A Minibinder for a MerR-Family Regulator: Reading an Aromatic, Arginine-Rich Surface

The chemical problem here was a surface with two characters at once. Our target was a putative MerR-family transcriptional regulator from Actinomycetes, and the patch we considered mixed tyrosine rings, a histidine and a few greasy side chains with several arginines. A binder had to offer nonpolar surface to the first group and suitable partners to the second, without letting one spoil the other.

The binder was a 67-residue helical minibinder. Every structure and every verdict on binding below came from computational prediction; nothing was tested at the bench.

Target sequence: MDDPVHASCGEPVVDPLAGEDCAGTLTIAEAAAATGVSTHTLRYYERAGLMRDPVARATSQHRRYSADDIRWVTFLTRLRMTGMPIREMARYARLAGAGEGNEADRLALLTEHRRRVLERLDEVQRNLAAIDKKIAVYQERIDR

Starting binder sequence: SLEEEVLRRARETRSERVVRVLREVIRRAGPGASIDAILDAAIDYLERNPDDQEFFNFFPDLSQALQ

This is the structural model for those sequences.
């Protein structure tokens, strides 16, 4: 049953992607549920060039999302929520979809985004320190 | 109404710009437009305005709340 050559879809294996290859594809509604974004957001991501790979179509013309597409949308959402500009997200998607040889460009984009996120985090932390001081004043008054 | 609910959510962003864009989106969708029509008009807006970061950030929240 569980020897190396008999690993089934969805089970832990040496190659974790093997099970994903067997899972088949998801409808847009299933992909929306799996990623936590709406079907309209998924359609927009495709039309805006934010998908790393072209989204497959069934014979019925309905969109079919792979496990890789789900992981990609989840990552895109993190980039959006941390404030990456749309054009940088699109450039990152193009680089990721172009295959090997541009890892340095991808690294540079993510490294600069990380720097900007850290700047915003530091600003929030400074503002929190001001709140902490106010809390301490009120706590002292109450403890009297 | 649907239009009032959609605008209310835009006002929660505290951005007058997001509200103005959404009013134009609703106008383009037409009177009595369905949720799908409004969201399709919003997608069309984003395609014409790929640098509108504020509305890009707002759209997934709006679409999730209405779905």
């Amino acid at each position: 049953m569980d020897d190396p050559v008999h690993a089934s879809c969805g089970e832990p294996v040496v190659d974790p992607l093997a099970g994903e290859d067997c899972a088949g594809t998801l409808t847009i509604a299933e992909a929306a549920a799996a990623t936590g974004v709406s079907t309209h957001t998924l359609r927009y991501y495709e039309r805006a060039g934010l998908m790393r790979d072209p989204v497959a179509r069934a014979t019925s013309q309905h969109r079919r999302y792979s496990a890789d597409d789900i992981r990609w949308v989840t990552f895109l959402t993190r980039l959006r929520m941390t404030g990456m500009p749309i054009r940088e997200m699109a450039r990152y998607a193009r680089l990721a979809g172009a295959g090997e040889g541009n890892e340095a460009d991808r690294l540079a984009l993510l490294t600069e985004h990380r720097r900007r996120v850290l700047e915003r985090l530091d600003e929030v932390q400074r503002n929190l320190a001001a709140i902490d001081k106010k809390i301490a004043v009120y706590q002292e008054r109450i403890d009297r | 109404s649907l239009e009032e609910e959609v605008l209310r959510r835009a006002r929660e962003t505290r951005s007058e710009r997001v509200v103005r864009v959404l009013r134009e989106v609703i106008r383009r969708a037409g009177p009595g437009a369905s949720i799908d029509a409004i969201l399709d008009a919003a997608i069309d807006y984003l395609e014409r305005n790929p640098d509108d970061q504020e509305f890009f950030n707002f759209f997934p929240d709006l679409s999730q709340a209405l779905q």

In the starting model, the binder's third and fourth helices covered the site. Phe56 sat among the target's Tyr44, Tyr45, Leu50, Arg80, Ile86 and Met89, while Asp40 and Glu47 made salt bridges to the target's Arg43 and Arg47. Each variant carried one replacement and was compared with the best design so far, the baseline.

In the Asn57→His variant, recognition of the target was predicted to be poorer, so the baseline stayed as it was. Asn57, on the binder's helix 4, used its backbone to hydrogen-bond the target's Arg80. His57 kept that bond and added packing on Arg80 and Gly83, but the binder's Gln53 lost its hydrogen bond to the backbone of Met84. The bulkier ring may have disturbed its neighborhood.

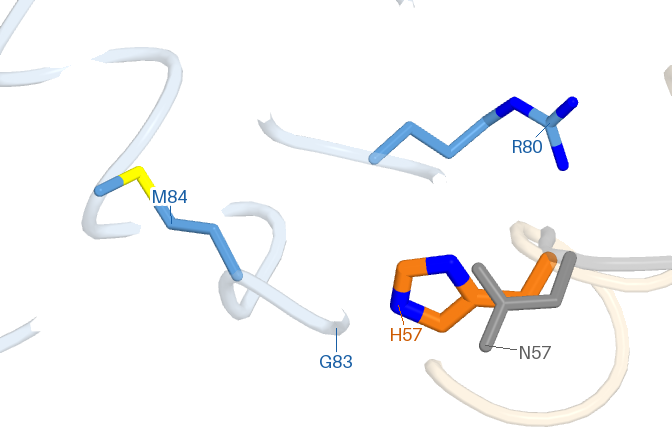
Close-up of Asn57→His, with the target's Arg80, Gly83 and Met84 in blue, the old side chain in gray and the new one in orange. Each close-up shows one of several predicted models, with close polar atoms joined by dashes; some don't hold up in repeat predictions, and the text doesn't count them.

Think of Gln53→Lys as a large downgrade to predicted binding; the baseline was kept. On helix 4, the side chain of Gln53 hydrogen-bonded to the target's backbone at Met84 and Ile86 and rested against Pro85. For Lys53 the model gave no pose reliable enough to read contacts from. A plausible reason is charge: lysine put a positive group where a neutral amide had been, on a surface already rich in arginine.

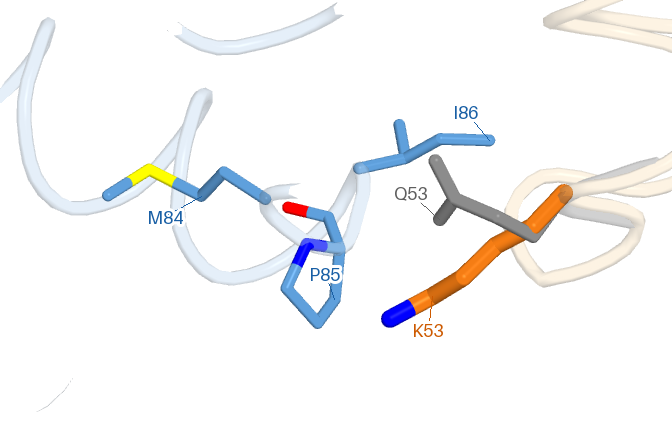
Close-up of Gln53→Lys, the variant laid onto the earlier design's pose, with the target's Met84, Pro85 and Ile86.

It was Phe59→Tyr that was evaluated next, and the resulting binder was predicted to be looser on the target than the baseline, which therefore stood. Phe59, on helix 4, had lain against the target's His40. The placement of Tyr59 was too uncertain to say what replaced that contact. The two side chains differ only by a hydroxyl, so the added polarity may have suited this spot less well than a plain ring.

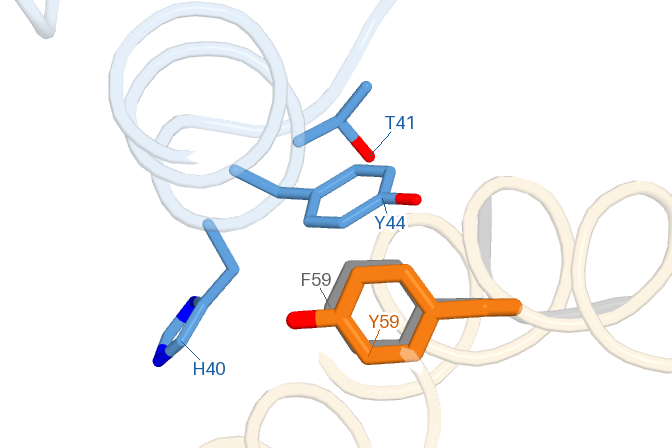
Close-up of Phe59→Tyr, with the target's His40, Thr41 and Tyr44.

In the Glu47→Ala variant, recognition of the target was predicted to be better, and this design became the new baseline. Glu47, on the binder's helix 3, had both packed against the target's Arg47 and formed a salt bridge with it. Ala47 kept only the packing. Elsewhere, the binder's Ile43 gained contact with the target's Arg43, while the backbone bond from Asn57 to Arg80 disappeared. The contact list does not account for a gain that came with a lost salt bridge; perhaps a small nonpolar residue simply sat more comfortably here.

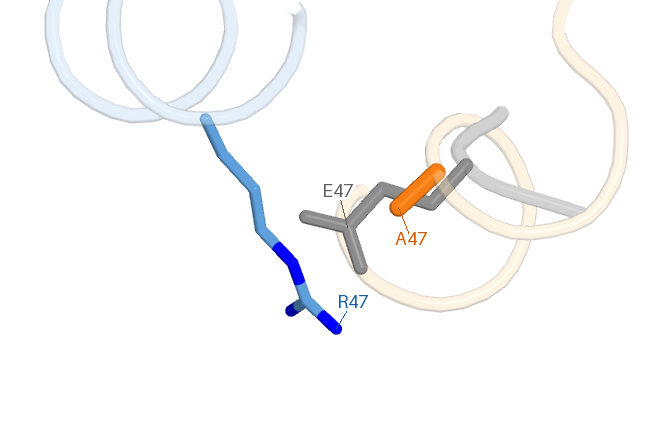
Close-up of Glu47→Ala, with the target's Arg47.

Think of Ala47→Gly as a downgrade to predicted binding, one that left the alanine in place. Ala47 had rested on the target's Arg47, and Gly47 held no steady contact with the target at all. The binder's Gln67 also lost a hydrogen bond to His40. Glycine has no side chain to offer and tends to loosen a helix, and either property could have contributed.

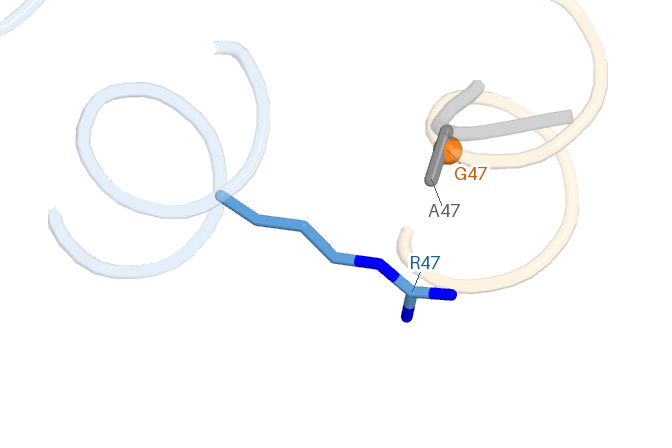
Close-up of Ala47→Gly, with the target's Arg47.

It was Asp44→His that was being evaluated here, and the resulting binder was predicted to be far looser on the target than the baseline, which did not change. Asp44 lies on helix 3, three residues before Ala47, and formed a salt bridge with the target's Arg47. His44 still reached that arginine, but through a hydrogen bond. The likely loss was the full negative charge, which suits an arginine better than a histidine does.

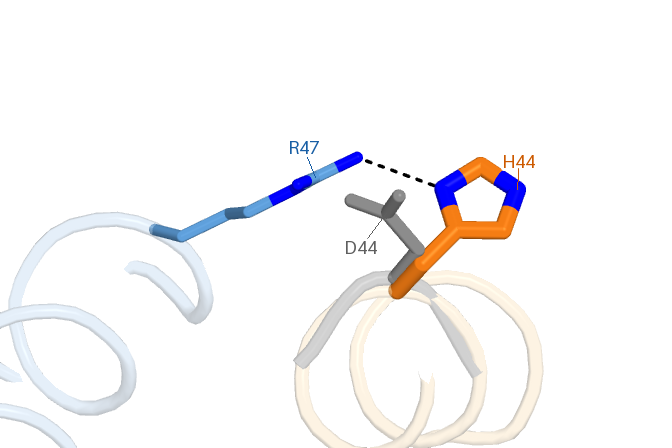
Close-up of Asp44→His, with the target's Arg47.

In the Pro60→Val variant, recognition of the target was predicted to be far better, and valine was carried forward into the baseline. Pro60, on helix 4, had packed on the target's Arg80; Val60 packed on both Thr41 and Arg80. Around it, Asn57 gained a hydrogen bond to Arg80 and Phe59 gained contacts with Thr41 and Tyr44, while Phe56 gave up Leu50 and Met89. Proline fits awkwardly within a helix, so valine may have let this stretch settle better against the target.

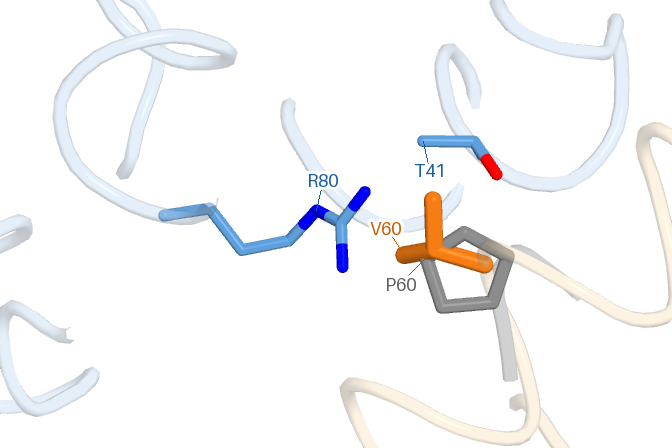
Close-up of Pro60→Val, with the target's Thr41 and Arg80.

Think of Phe56→Tyr as a large downgrade to predicted binding; phenylalanine stayed. Phe56, on helix 4, packed against the target's Tyr44, Tyr45, Arg80 and Ile86. Tyr56 kept all four of those contacts and even added a hydrogen bond to Tyr45, so the contacts do not explain the drop. One possibility is that burying a polar hydroxyl in this mostly nonpolar setting cost more than the new bond returned.

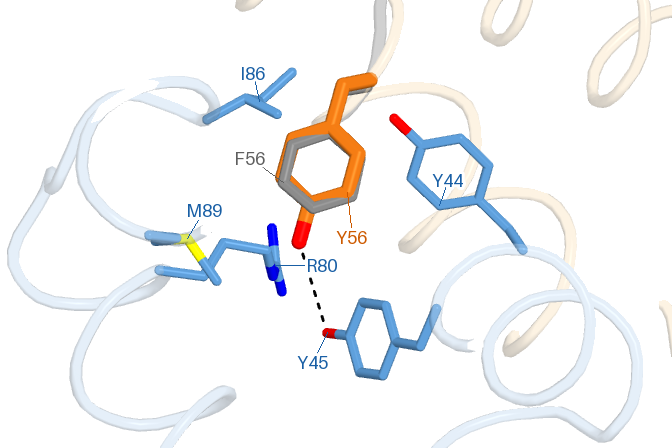
Close-up of Phe56→Tyr, with the target's Tyr44, Tyr45, Arg80, Ile86 and Met89.

It was Leu46→Val that was evaluated, and the resulting binder was predicted to be far looser on the target than the baseline, which was retained. Leu46, on helix 3, packed against the target's Tyr44, and Val46 did too. The listed difference lay elsewhere: the binder's Gln67 lost its hydrogen bond to His40. Valine is the smaller side chain, and may have filled the space beside the tyrosine less completely.

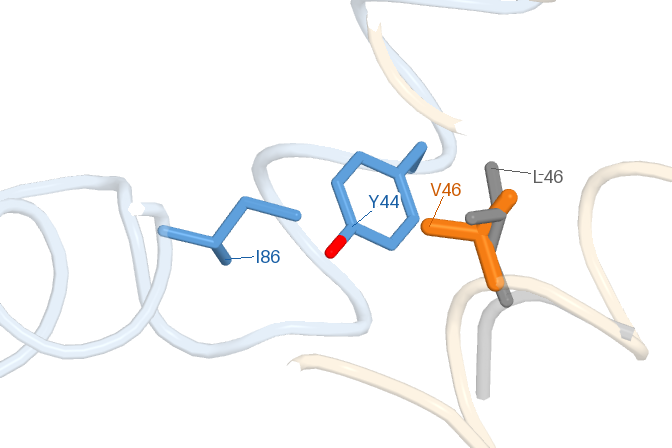
Close-up of Leu46→Val, with the target's Tyr44 and Ile86.

In the Asp36→Val variant, recognition of the target was predicted to be far poorer, and the baseline was unchanged. Asp36 sits on helix 3 at the margin of the interface, with only marginal contact with the target's His40. Val36 packed on that histidine, and the binder's Asp40 gained a hydrogen bond to it, but Gln53 lost its bond to the backbone of Met84. Removing a negative charge near an arginine-rich surface may have outweighed the added contact.

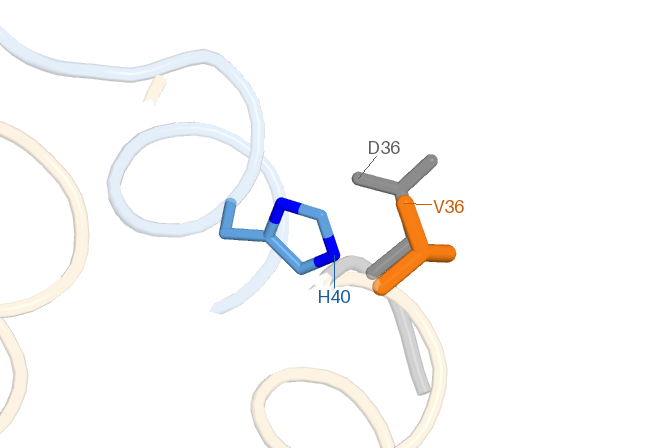
Close-up of Asp36→Val, with the target's His40.

Think of Asp36→Thr as a downgrade to predicted binding, though a smaller one than valine had been at the same position. The baseline kept its aspartate. The contact changes matched those seen with valine: packing on the target's His40, a new hydrogen bond from Asp40 to that histidine, and the loss of Gln53's bond at Met84. Threonine also lacks the negative charge, but it is more polar than valine, which could be why it fell less far.

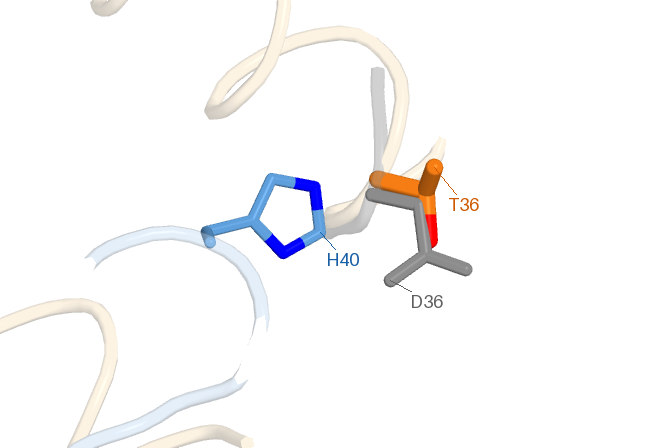
Close-up of Asp36→Thr, with the target's His40.

It was Gln53→Asn that was being evaluated, and the resulting binder was predicted to be tighter on the target than the baseline, so asparagine was carried forward. Gln53 had bonded through its side chain to the target's backbone at both Met84 and Ile86, while packing on Pro85 and Ile86. Asn53 kept the packing and the bond at Ile86 but gave up the one at Met84. The binder's Gln67 also lost a hydrogen bond to Thr39. Fewer contacts do not explain a gain; the shorter amide, with less freedom to lose on binding, may have been easier to hold in place.

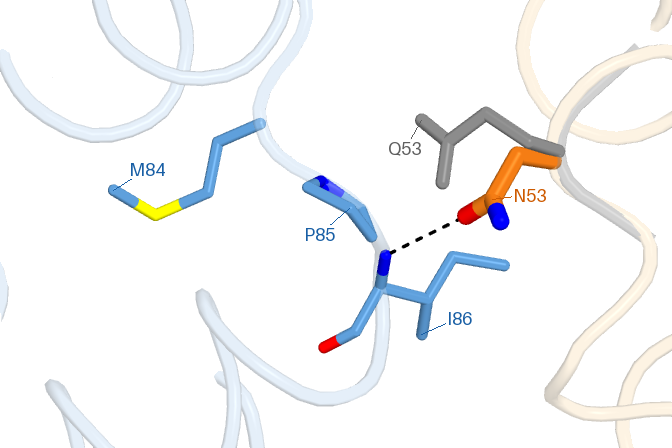
Close-up of Gln53→Asn, with the target's Met84, Pro85 and Ile86.

In the Ile43→Asp variant, recognition of the target was predicted to be poorer, and isoleucine stayed in the baseline. Ile43, on helix 3, had packed against the target's His40, Arg43 and Tyr44. Asp43 instead made a salt bridge and a backbone hydrogen bond to Arg47. Phe56 gained contact with Met89, but the salt bridges from Asp40 to Arg43 and from Asp44 to Arg47 were lost, as was Ala47's packing on Arg47. The new charge seems to have replaced useful nonpolar contact and competed with acids already in place.

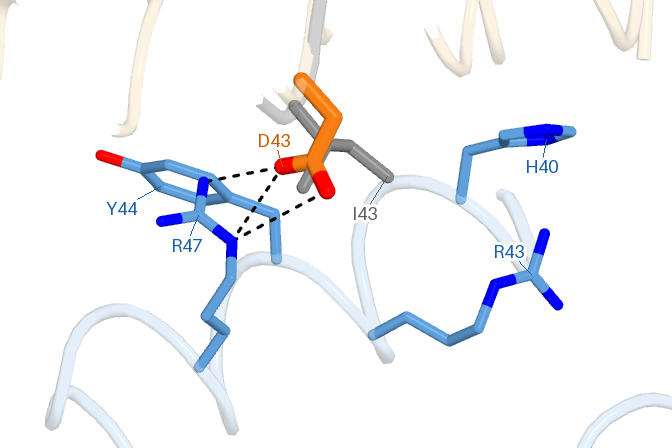
Close-up of Ile43→Asp, with the target's His40, Arg43, Tyr44 and Arg47.

Think of Val60→Met as a downgrade to predicted binding; the baseline kept its valine. Both side chains packed on the target's Thr41 and Arg80, so the direct contacts looked alike. Nearby, the binder's Gln64 lost its packing on Val37. Methionine is longer and more flexible, and may have fitted this position less neatly.

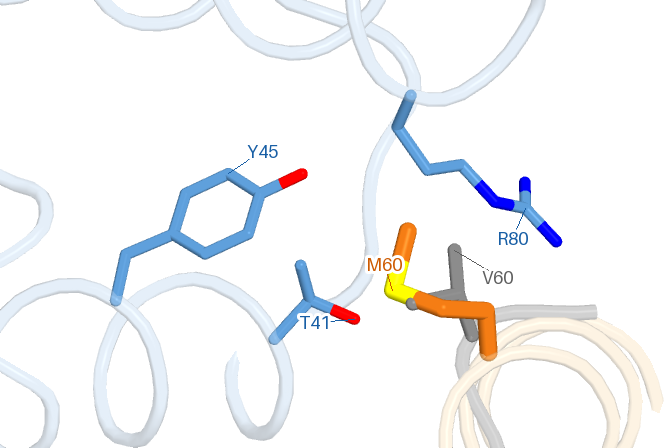
Close-up of Val60→Met, with the target's Thr41, Tyr45 and Arg80.

It was Asn53→Glu that was evaluated, and the resulting binder was predicted to be looser on the target than the baseline, which remained in force. Glu53 packed on the target's Pro85 and Ile86 and hydrogen-bonded to the backbone of Ile86, just as Asn53 had. The contacts therefore give no reason for the decline. Glutamate differs in both length and charge, and this replacement alone could not separate the two.

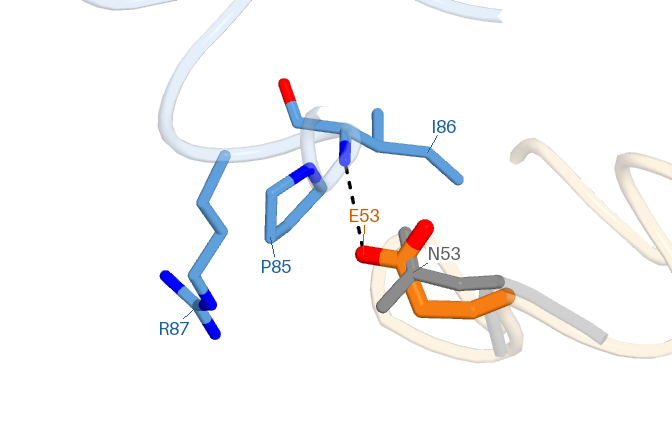
Close-up of Asn53→Glu, with the target's Pro85, Ile86 and Arg87.

In the Gln64→Lys variant, recognition of the target was predicted to be essentially intact, and the baseline was not replaced. Gln64, on helix 4, had packed on the target's Val37. Lys64 moved its attention next door, packing on Gly36 and hydrogen-bonding through its side chain to that residue's backbone. One modest contact appears to have been exchanged for another.

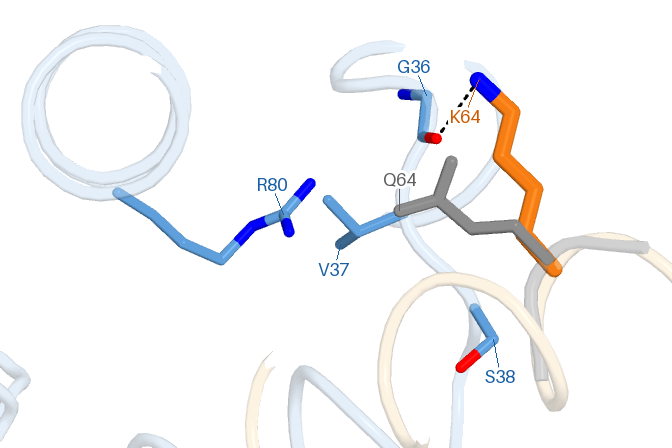
Close-up of Gln64→Lys, with the target's Gly36, Val37, Ser38 and Arg80.

Think of Asp61→Glu as a neutral edit for predicted binding; the aspartate was kept. Asp61, on helix 4, formed a salt bridge with the target's Arg80, and Glu61 formed one as well. Both side chains carry a negative charge, and the extra length of glutamate seems to have mattered little here.

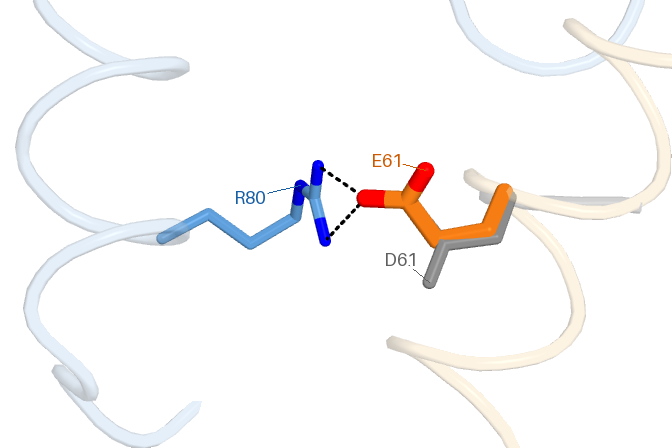
Close-up of Asp61→Glu, with the target's Arg80.

It was Leu39→Gly that was being evaluated, and the resulting binder was predicted to be about as tight on the target as the baseline, which stayed put. Leu39, on helix 3, had packed on the target's His40. Gly39 left almost nothing there, and Gln64's contact with Val37 vanished too. The leucine's contact was probably worth little to begin with.

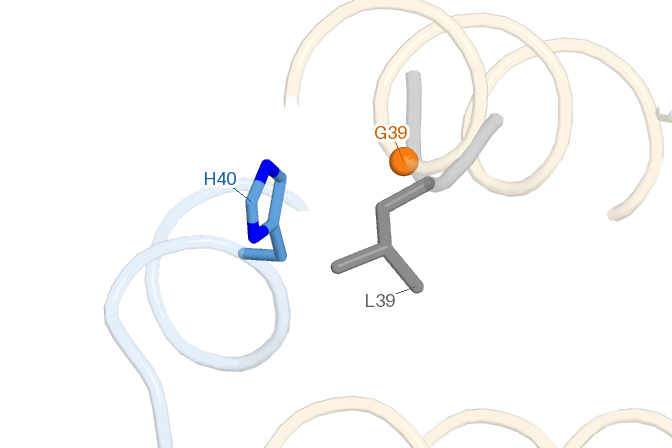
Close-up of Leu39→Gly, with the target's His40.

In the Asn53→Asp variant, recognition of the target was predicted to be about the same, and asparagine remained in the baseline. Asp53 preserved the packing on the target's Pro85 and Ile86 and the side-chain bond to the backbone of Ile86. Aspartate matches asparagine in size but carries a negative charge, so that charge alone seems tolerable here. This makes length the likelier problem with glutamate.

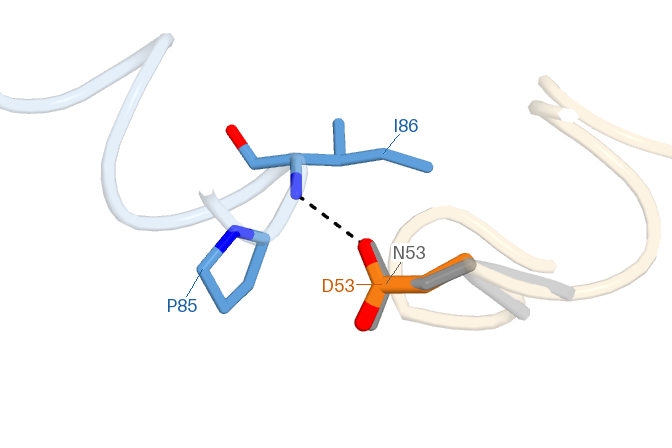
Close-up of Asn53→Asp, with the target's Pro85 and Ile86.

The overall best design was therefore the one carrying Glu47→Ala, Pro60→Val and Gln53→Asn. It was predicted to bind far better than the starting binder, with a confidently modelled interface.

Final binder sequence: SLEEEVLRRARETRSERVVRVLREVIRRAGPGASIDAILDAAIDYLARNPDDNEFFNFFVDLSQALQ

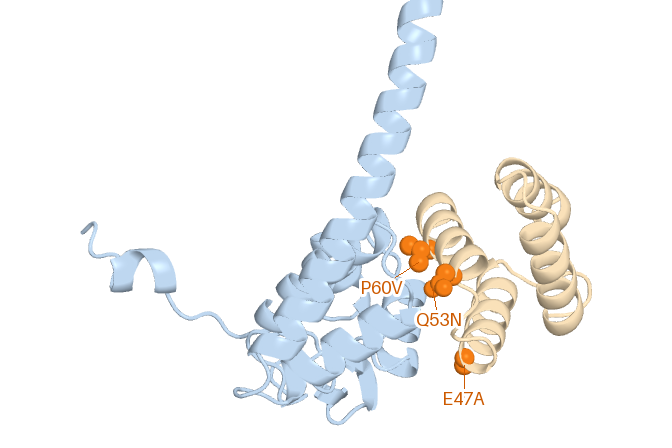
The whole final complex, with the target in pale blue, the binder in pale orange, and the side chains that differ from the start as orange spheres.

So what did this target want from a binder? The predictions favored a nonpolar core flanked by well-placed acids. At the center, Phe56 met the target's Tyr44, Tyr45, Arg80 and Ile86, and Leu46 met Tyr44. Both were sensitive to small changes, so a plain aromatic ring and a full-sized leucine are the safer choices. Phe59 also did better without a hydroxyl, although the tyrosine variant's pose was unclear. Ile43 favored a nonpolar side chain over an aspartate.

Position 60 favored compact, branched valine over proline or methionine, against the target's Thr41 and Arg80. Position 47 favored small alanine: glutamate added a salt bridge without a predicted benefit, and glycine gave up too much. Position 53 favored a short side chain. Asparagine and aspartate fared alike, glutamine and glutamate trailed asparagine, and lysine did badly against the original glutamine.

Negative charge was useful in particular places. Asp44 opposite the target's Arg47 was worth protecting, and Asp36 mattered despite its slight contact, for reasons that remain uncertain. At position 61 either acid served opposite Arg80. Asp40 and Asp51 were modelled in salt bridges with the target's Arg43 and Arg87, but neither was varied, so their worth is untested even in prediction. Position 57 favored asparagine over histidine, while positions 39 and 64 tolerated the replacements tried.

What the predictions advise against is adding hydroxyls to the central rings, trimming Leu46, placing an acid at 43, or putting lysine at 53. They also caution against judging a variant by its number of contacts: a lost salt bridge at 47 accompanied a gain, and an added hydrogen bond at 56 accompanied a large loss.